The binder covered a largely hydrophobic surface of SSU72, an arthropod RNA polymerase II subunit A C-terminal domain phosphatase: the edge of a β-sheet and the helices on either side of it. None of these binders was made or assayed, and all structures and binding effects are computed predictions.

Target sequence: MMCDLKVAVVCSSNQNRSMEAHAFLGKKGFKVRSFGSGNQVKLPGPAPDKPNVYDFSISYEQMYQDLLSKDKALYTQNGLLHMLDRNRRIKSHPERFQSCYESFDVIFTVEERVYDQVVEELATRFQ

Starting minibinder, 63 residues: NKIYVVPLPMAGHKVVKITEFEVKSKEEIEKFKPVPLDVKSDEQALLNTMEDIVKEVIKERNQ

The binder's first strand paired with the target backbone from D105 to T109. Its second strand lay against target Y115, V119, L122 and F126, while its helix ran across target A21, F24, L25, F30 and F108. Each variant was made from and compared with the template, meaning the best design so far. All edits refer to the binder.

I3→V/N48→L weakened predicted binding to the target. In the loop before the first strand, I3 had touched target I107 and F126, whereas the shorter valine reached only I107. Helix position 48 only grazed target F24 with either side chain, and binder E43 stopped packing against target R17. Reduced hydrophobic cover of the target's F126 was a plausible cost.

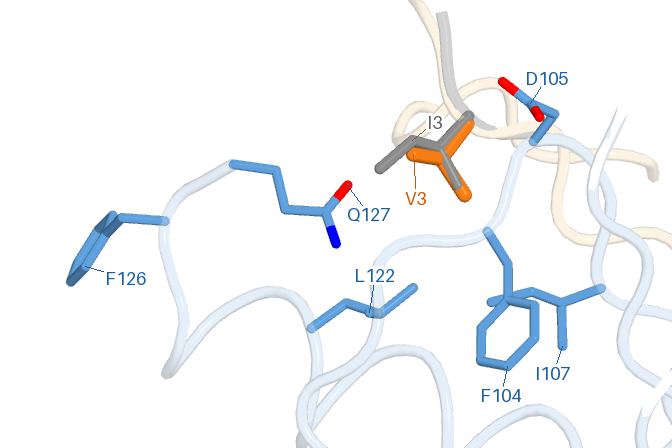
I3→V near target I107, L122 and F126, with the old side chain in gray, the new one in orange and target residues in blue. Only one of the repeated predictions is pictured each time, with dashes for its possible hydrogen bonds; only those that persist from model to model count as bonds in the text.

For V6→S/V54→F, the computed affinity was sharply down, and the complex could not be placed reliably. V6 had paired with the backbone of target I107 and T109 and rested on F108, while helix residue V54 had fitted among target V7, F30 and F108. Serine offers less hydrophobic surface and favors strands less, and phenylalanine may have been too bulky. Either could have been responsible.

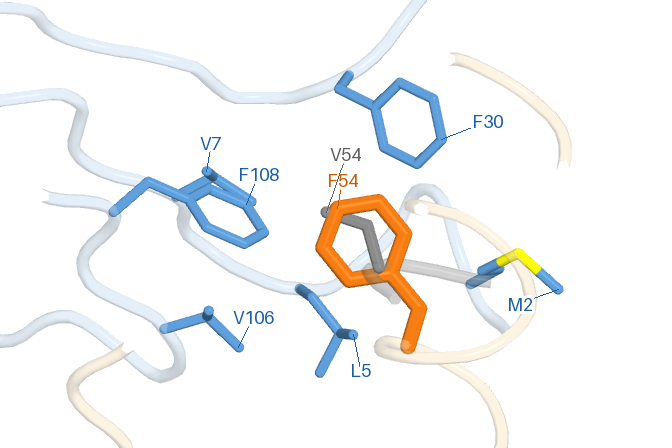
V54→F among target L5, V7, F30, V106 and F108.

From what the model said, I3→V/E51→D likely diminished binding. Valine again lost target F126. On the helix, the shorter aspartate kept the salt bridge to target K28 but leaned on target F24 instead of F30, and binder E43 lost its salt bridge to target R17. The setback might have come from the valine alone.

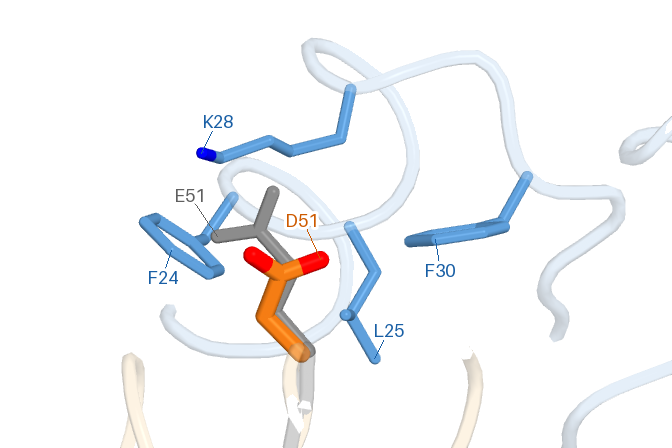
E51→D beside target F24, L25, K28 and F30.

V6→Q/E51→R reduced predicted binding. Arginine still touched target F30, but replaced the salt bridge with a positive charge close to target K28. Glutamine made no lasting contact, and the binder shifted, losing the backbone pairing of its Y4 with target D105 and I107. Both charge repulsion and a disturbed strand may have contributed.

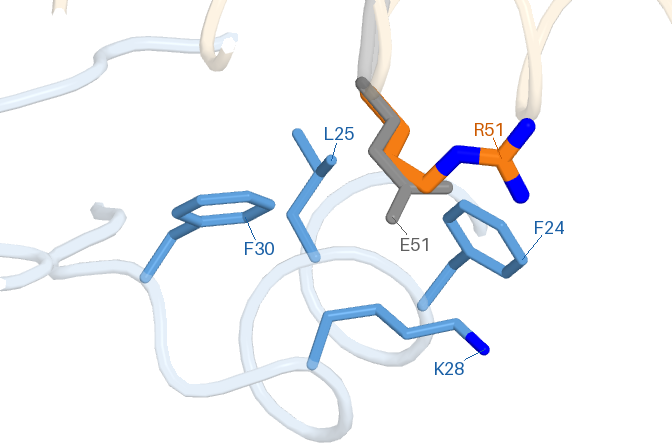
E51→R beside target F24, L25, K28 and F30.

With K2→P/P7→N/F32→E/D42→S, the computed affinity went up, and this variant became the template. In the first strand, P7 had simply rested on target Y115. Asparagine kept that contact and added hydrogen bonds to target T109, E112 and the backbone of E111, although binder M10 lost its contact with E111. Position 2 still only brushed target D105, and positions 32 and 42 stayed off the interface. An amide suits this polar patch and was the likeliest contributor, though it was not tried alone.

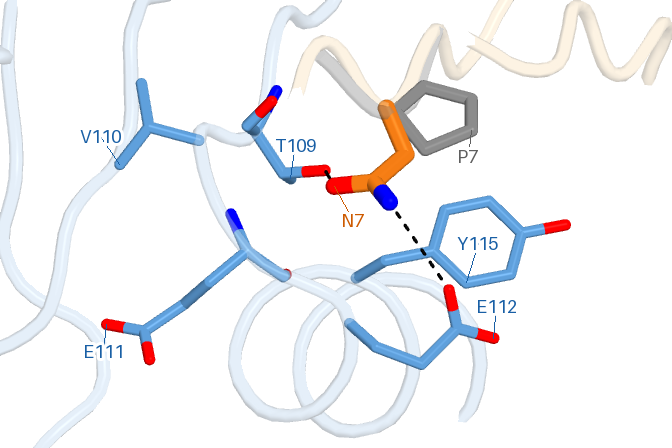
P7→N beside target T109, V110, E111, E112 and Y115.

According to the model, F21→L/M50→I likely diminished binding by a large margin. On the second strand, F21 had covered target L122, A123 and F126, and leucine held none of them. On the helix, isoleucine kept target L25 and F108 but missed A21, which methionine had reached. Binder I58 also came away from target F30. Hydrophobic contact had thus thinned on both sides of the sheet.

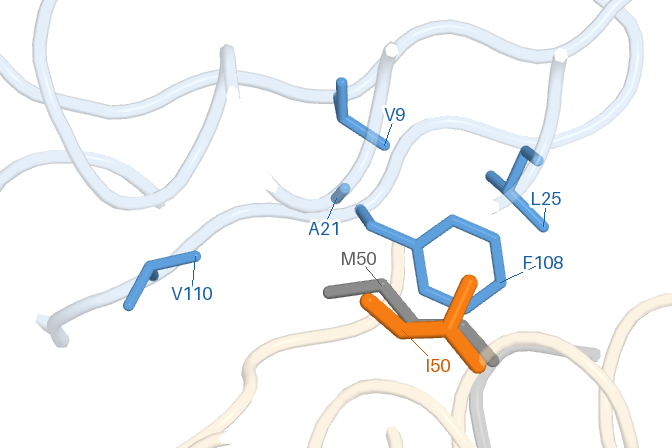
M50→I among target V9, A21, L25, F108 and V110.

L47→Y/I53→Y in the binder's helix weakened predicted binding. Y47 kept leucine's contacts with target E20, A21 and F24 and added a hydrogen bond to E20. Y53 kept target F108 and also reached V106. These extra contacts did not account for the decline; perhaps the rings fitted less comfortably than the aliphatic side chains.

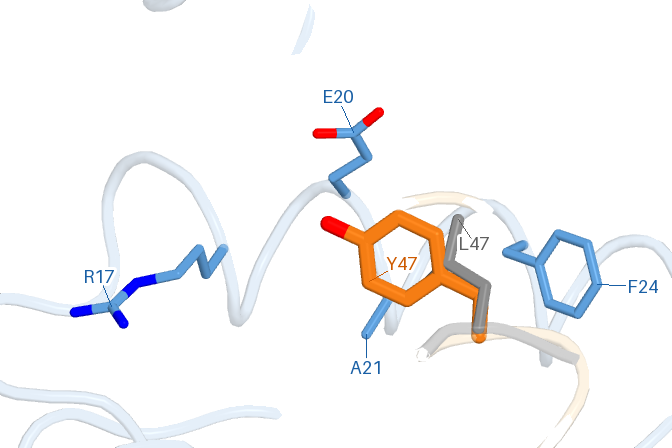
L47→Y beside target R17, E20, A21 and F24.

The computed affinity dropped steeply for P2→H/V5→W/F21→Y/I29→A. V5 had sat against target Y115 and V119, and F21 against L122, A123 and F126, but neither replacement held a contact. H2 and A29 were also off the interface. The binder moved, and its K14 took over from Y4 in pairing with target D105 and I107. Tryptophan may have been too large for the original arrangement, but the edits could not be separated.

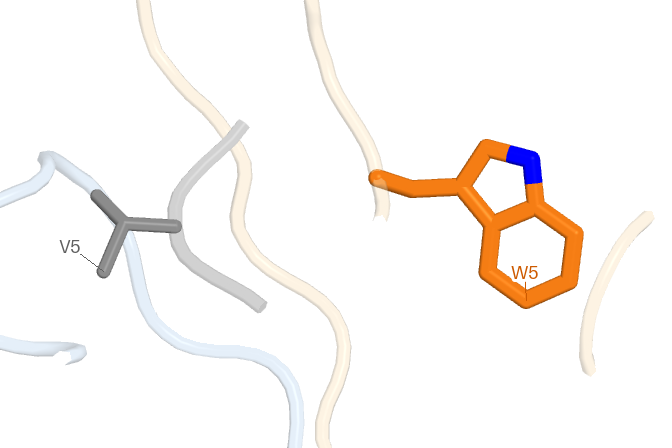
V5→W, with the old binder laid onto the new pose and no target residue close enough to be drawn.

The model indicated that E20→I/V54→I likely enhanced binding, and both edits entered the template. I54 kept valine's contacts with target V7, F30 and F108 and extended to L25, suggesting room for one more carbon. Binder position 20 touched nothing, though isoleucine may have steadied the second strand. Binder V5 gained target V118, and binder F21 traded target F126 for Y115. The gain came even though binder N7 lost its hydrogen bonds to target T109 and E111.

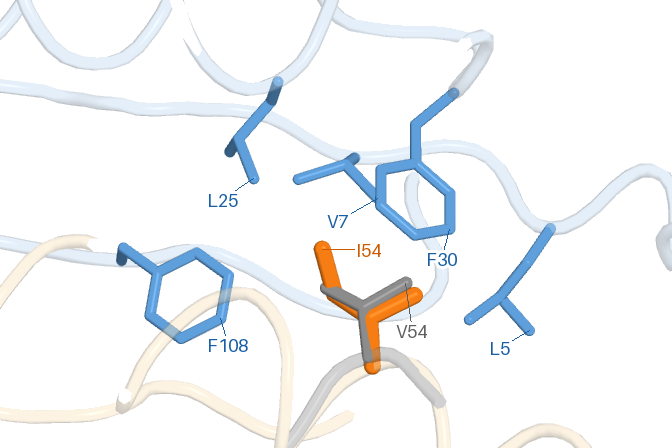
V54→I among target L5, V7, L25, F30 and F108.

N7→L/E43→T weakened modelled binding to the target. Asparagine was touching only target Y115 in this template, and leucine added E111 and E112. At the start of the helix, T43 skimmed target E20, where glutamate had made no stable contact. Binder F21 and V23 lost target Y115 and L122, respectively. Placing a nonpolar side chain against the glutamates may have been unfavorable.

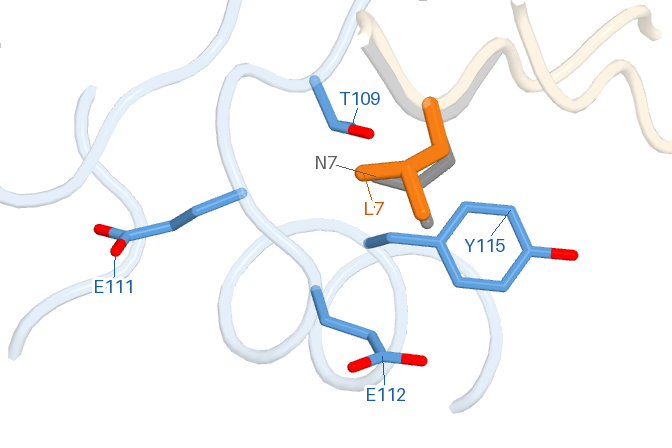
N7→L beside target T109, E111, E112 and Y115.

For V5→T/L8→R, the predicted affinity was far lower. V5 had nestled among target I107, Y115, V118 and V119. L8, just past the first strand, had covered target F108 and paired with the backbone of T109. Neither new residue kept these contacts, and the binder slid out of its Y4 strand pairing. A hydroxyl and a charge were probably poor matches for such hydrophobic surroundings.

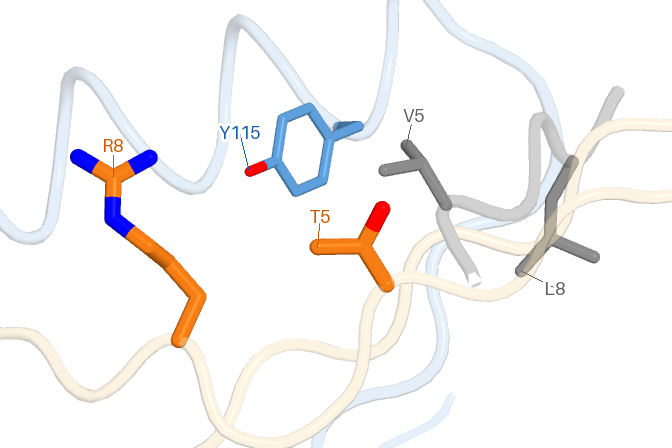
V5→T/L8→R near target Y115, with the old binder laid onto the new pose.

From the model's estimate, E43→Y/L47→I likely diminished binding. Y43 gained contact with target R17 and E20, and I47 touched the same target E20, A21 and F24 as leucine. Elsewhere, binder M50 gained target V9 and binder V23 lost target L122. The contacts gave no clear explanation, although β-branched isoleucine is generally less suited to a helix than leucine.

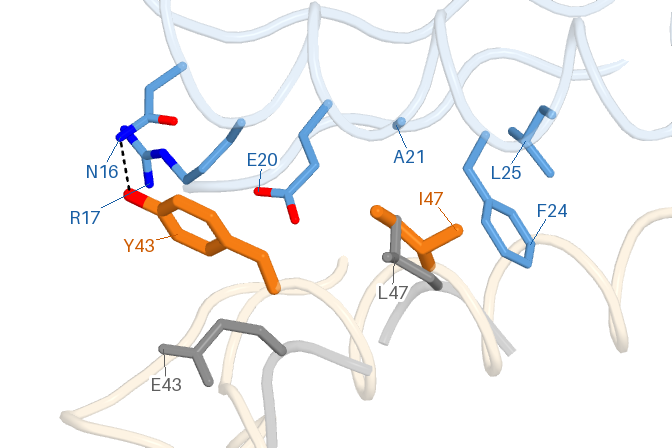
E43→Y/L47→I beside target N16, R17, E20, A21, F24 and L25.

V15→T/K24→F strengthened predicted binding, and both edits were carried forward. In the loop after the second strand, lysine had made no lasting contact, whereas phenylalanine settled against target F126. Position 15 stayed clear of the target. Binder N7 regained its hydrogen bond to target T109, and binder I58 reached target M2. The new aromatic pairing was the most direct explanation, though it was not isolated.

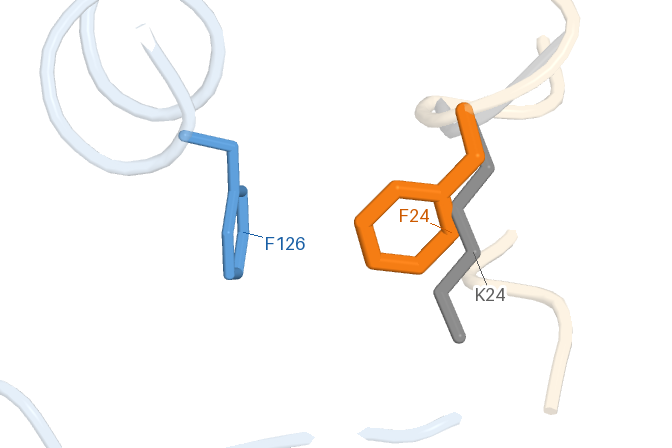
K24→F next to target F126.

The computed affinity rose with K31→Y/S41→T, making this variant the template. Neither position 31 in the third strand nor position 41 in the loop before the helix held a target contact, before or after. Binder V6 even lost a hydrogen bond to target T109. Any benefit was presumably indirect, perhaps through the binder's own fold.

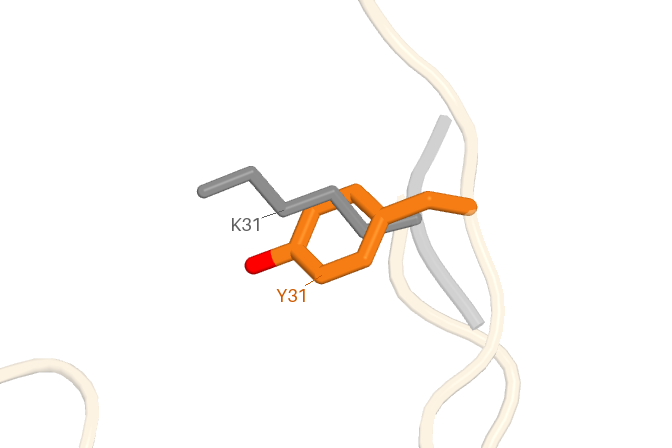
K31→Y, with no target residue close enough to be drawn.

By the model's account, I3→F/V6→E likely diminished binding greatly. F3 kept target F126 and added S103 and F104, and E6 preserved both the strand pairing and the contact with target F108. However, binder V5 lost target V119, and binder N7 lost hydrogen bonds to target T109 and E111. A carboxylate against the target's F108 ring may have been costly, or the larger F3 may have nudged the strand.

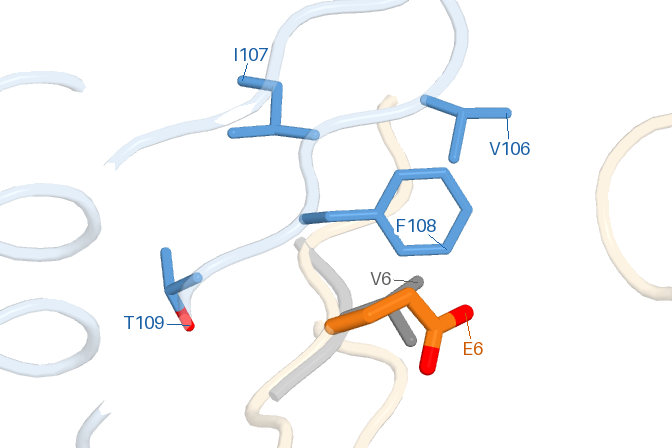
V6→E along target V106, I107, F108 and T109.

E28→R/L47→F in the binder weakened predicted binding. From the third strand, E28 had hydrogen-bonded to target Y115, which arginine only grazed. F47 reached no target residue beyond leucine's E20, A21 and F24, and binder E43 came close to the like-charged target E20. The lost hydrogen bond was one possible cause, and another ring at position 47 was a second.

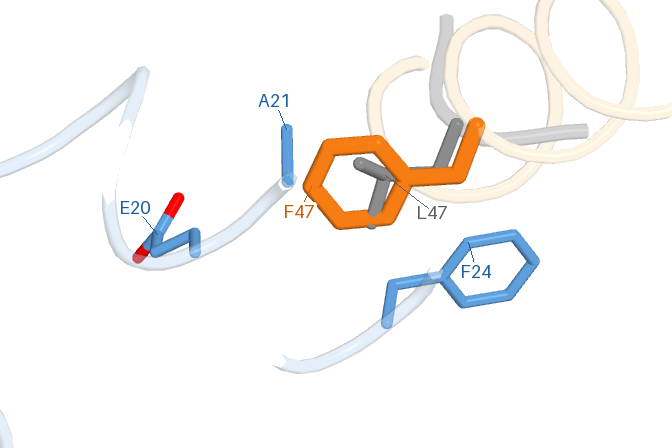
L47→F beside target E20, A21 and F24.

With N7→P/F24→K/E43→K/I54→V, the computed affinity fell a long way. Three of these edits restored starting residues. P7 kept target Y115 but lost the hydrogen bonds to T109, E111 and E112, K24 let go of target F126, and V54 no longer reached target L25. K43 formed a salt bridge with target E20, which glutamate had only brushed, but this apparently could not offset the losses.

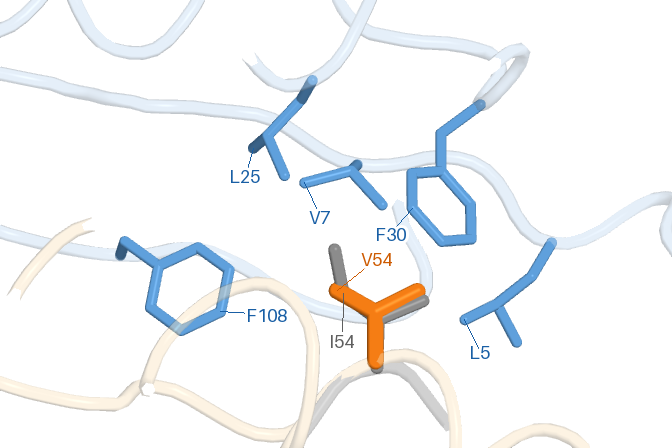
I54→V among target L5, V7, L25, F30 and F108.

From what the model said, L8→F/M50→I likely had little effect on binding, and the template was retained. F8 stayed on target F108 but lost the backbone pairing with T109, while binder V6 and N7 gained hydrogen bonds to target T109 and V110, respectively. I50 again missed target A21. Its tolerance here suggested that F21→L had driven the earlier large loss, although the template and the accompanying edit differed.

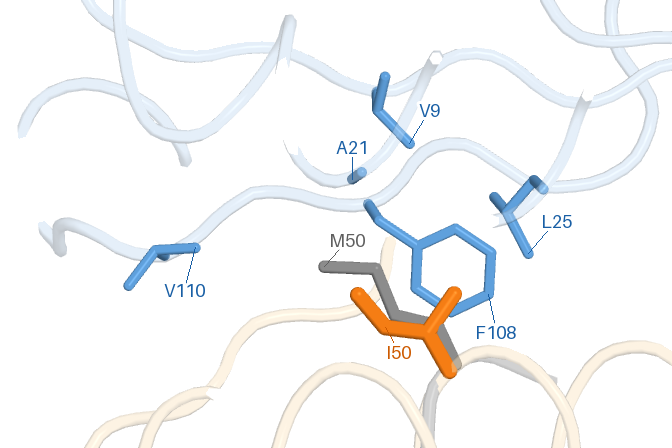
M50→I among target V9, A21, L25, F108 and V110.

N7→P/E28→I greatly weakened predicted binding to the target. Proline again kept only target Y115, giving up the hydrogen bonds to T109, E111 and E112, and isoleucine could not replace glutamate's hydrogen bond to Y115. Binder T19 and V23 also lost target Y115 and F126, respectively. Together with the other variants at these positions, this pointed to a preference for hydrogen-bonding partners around the target's tyrosine.

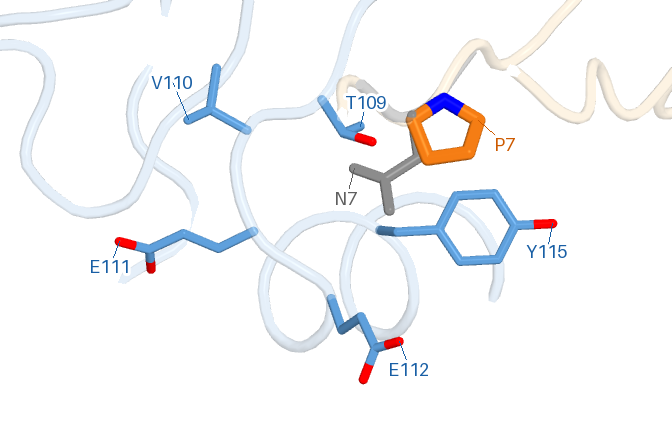
N7→P beside target T109, V110, E111, E112 and Y115.

The best design overall was the template reached with K31→Y/S41→T, which carried K2→P/P7→N/V15→T/E20→I/K24→F/K31→Y/F32→E/S41→T/D42→S/V54→I. It was predicted to bind far better than the starting design, with a confidently modelled interface.

Final sequence: NPIYVVNLPMAGHKTVKITIFEVFSKEEIEYEKPVPLDVKTSEQALLNTMEDIIKEVIKERNQ

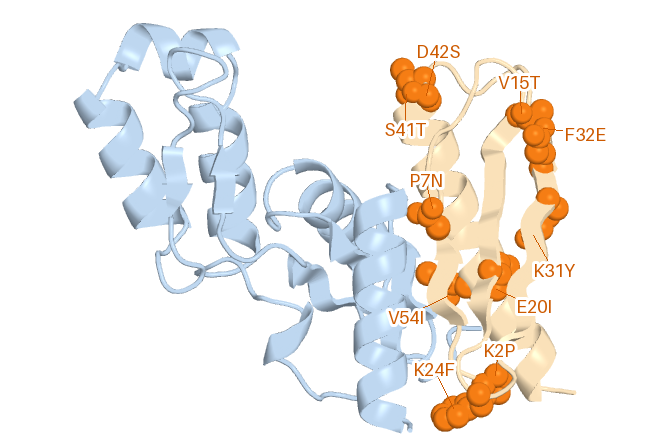
The final complex, with the target in pale blue, the binder in pale orange and side chains that differ from the start as orange spheres.

Taken together, the predictions favored a binder strand paired with the target's sheet edge through positions 4, 6 and 8, with hydrophobic side chains on both faces. Binder V5 suited target Y115, V118 and V119, while binder V6 and L8 covered target F108. The far end of the target's Y115 helix, out to F126, was best covered by binder I3, V23 and the rings of F21 and F24. Polar groups belonged at binder N7, facing target T109, E111 and E112, and at binder E28, facing target Y115.

Along the binder's helix, the predictions favored leucine at 47 against target A21 and F24, and methionine or possibly isoleucine at 50 against target L25 and F108. Isoleucine was preferred at 53 and 54, also against target F108. Binder V57 and I58 covered target L5, and salt bridges joined binder E51 to target K28 and binder R61 to target D105.

Since edits always came in groups, the warnings rest on combinations. The predictions argued against polar or charged side chains at binder positions 5, 6 and 8, large rings at 5, 47, 53 and 54, proline or leucine at 7, replacing F21 or E28, and a positive charge facing target K28. Additional contacts were not enough in themselves, as several variants gained them and were still predicted to bind less well.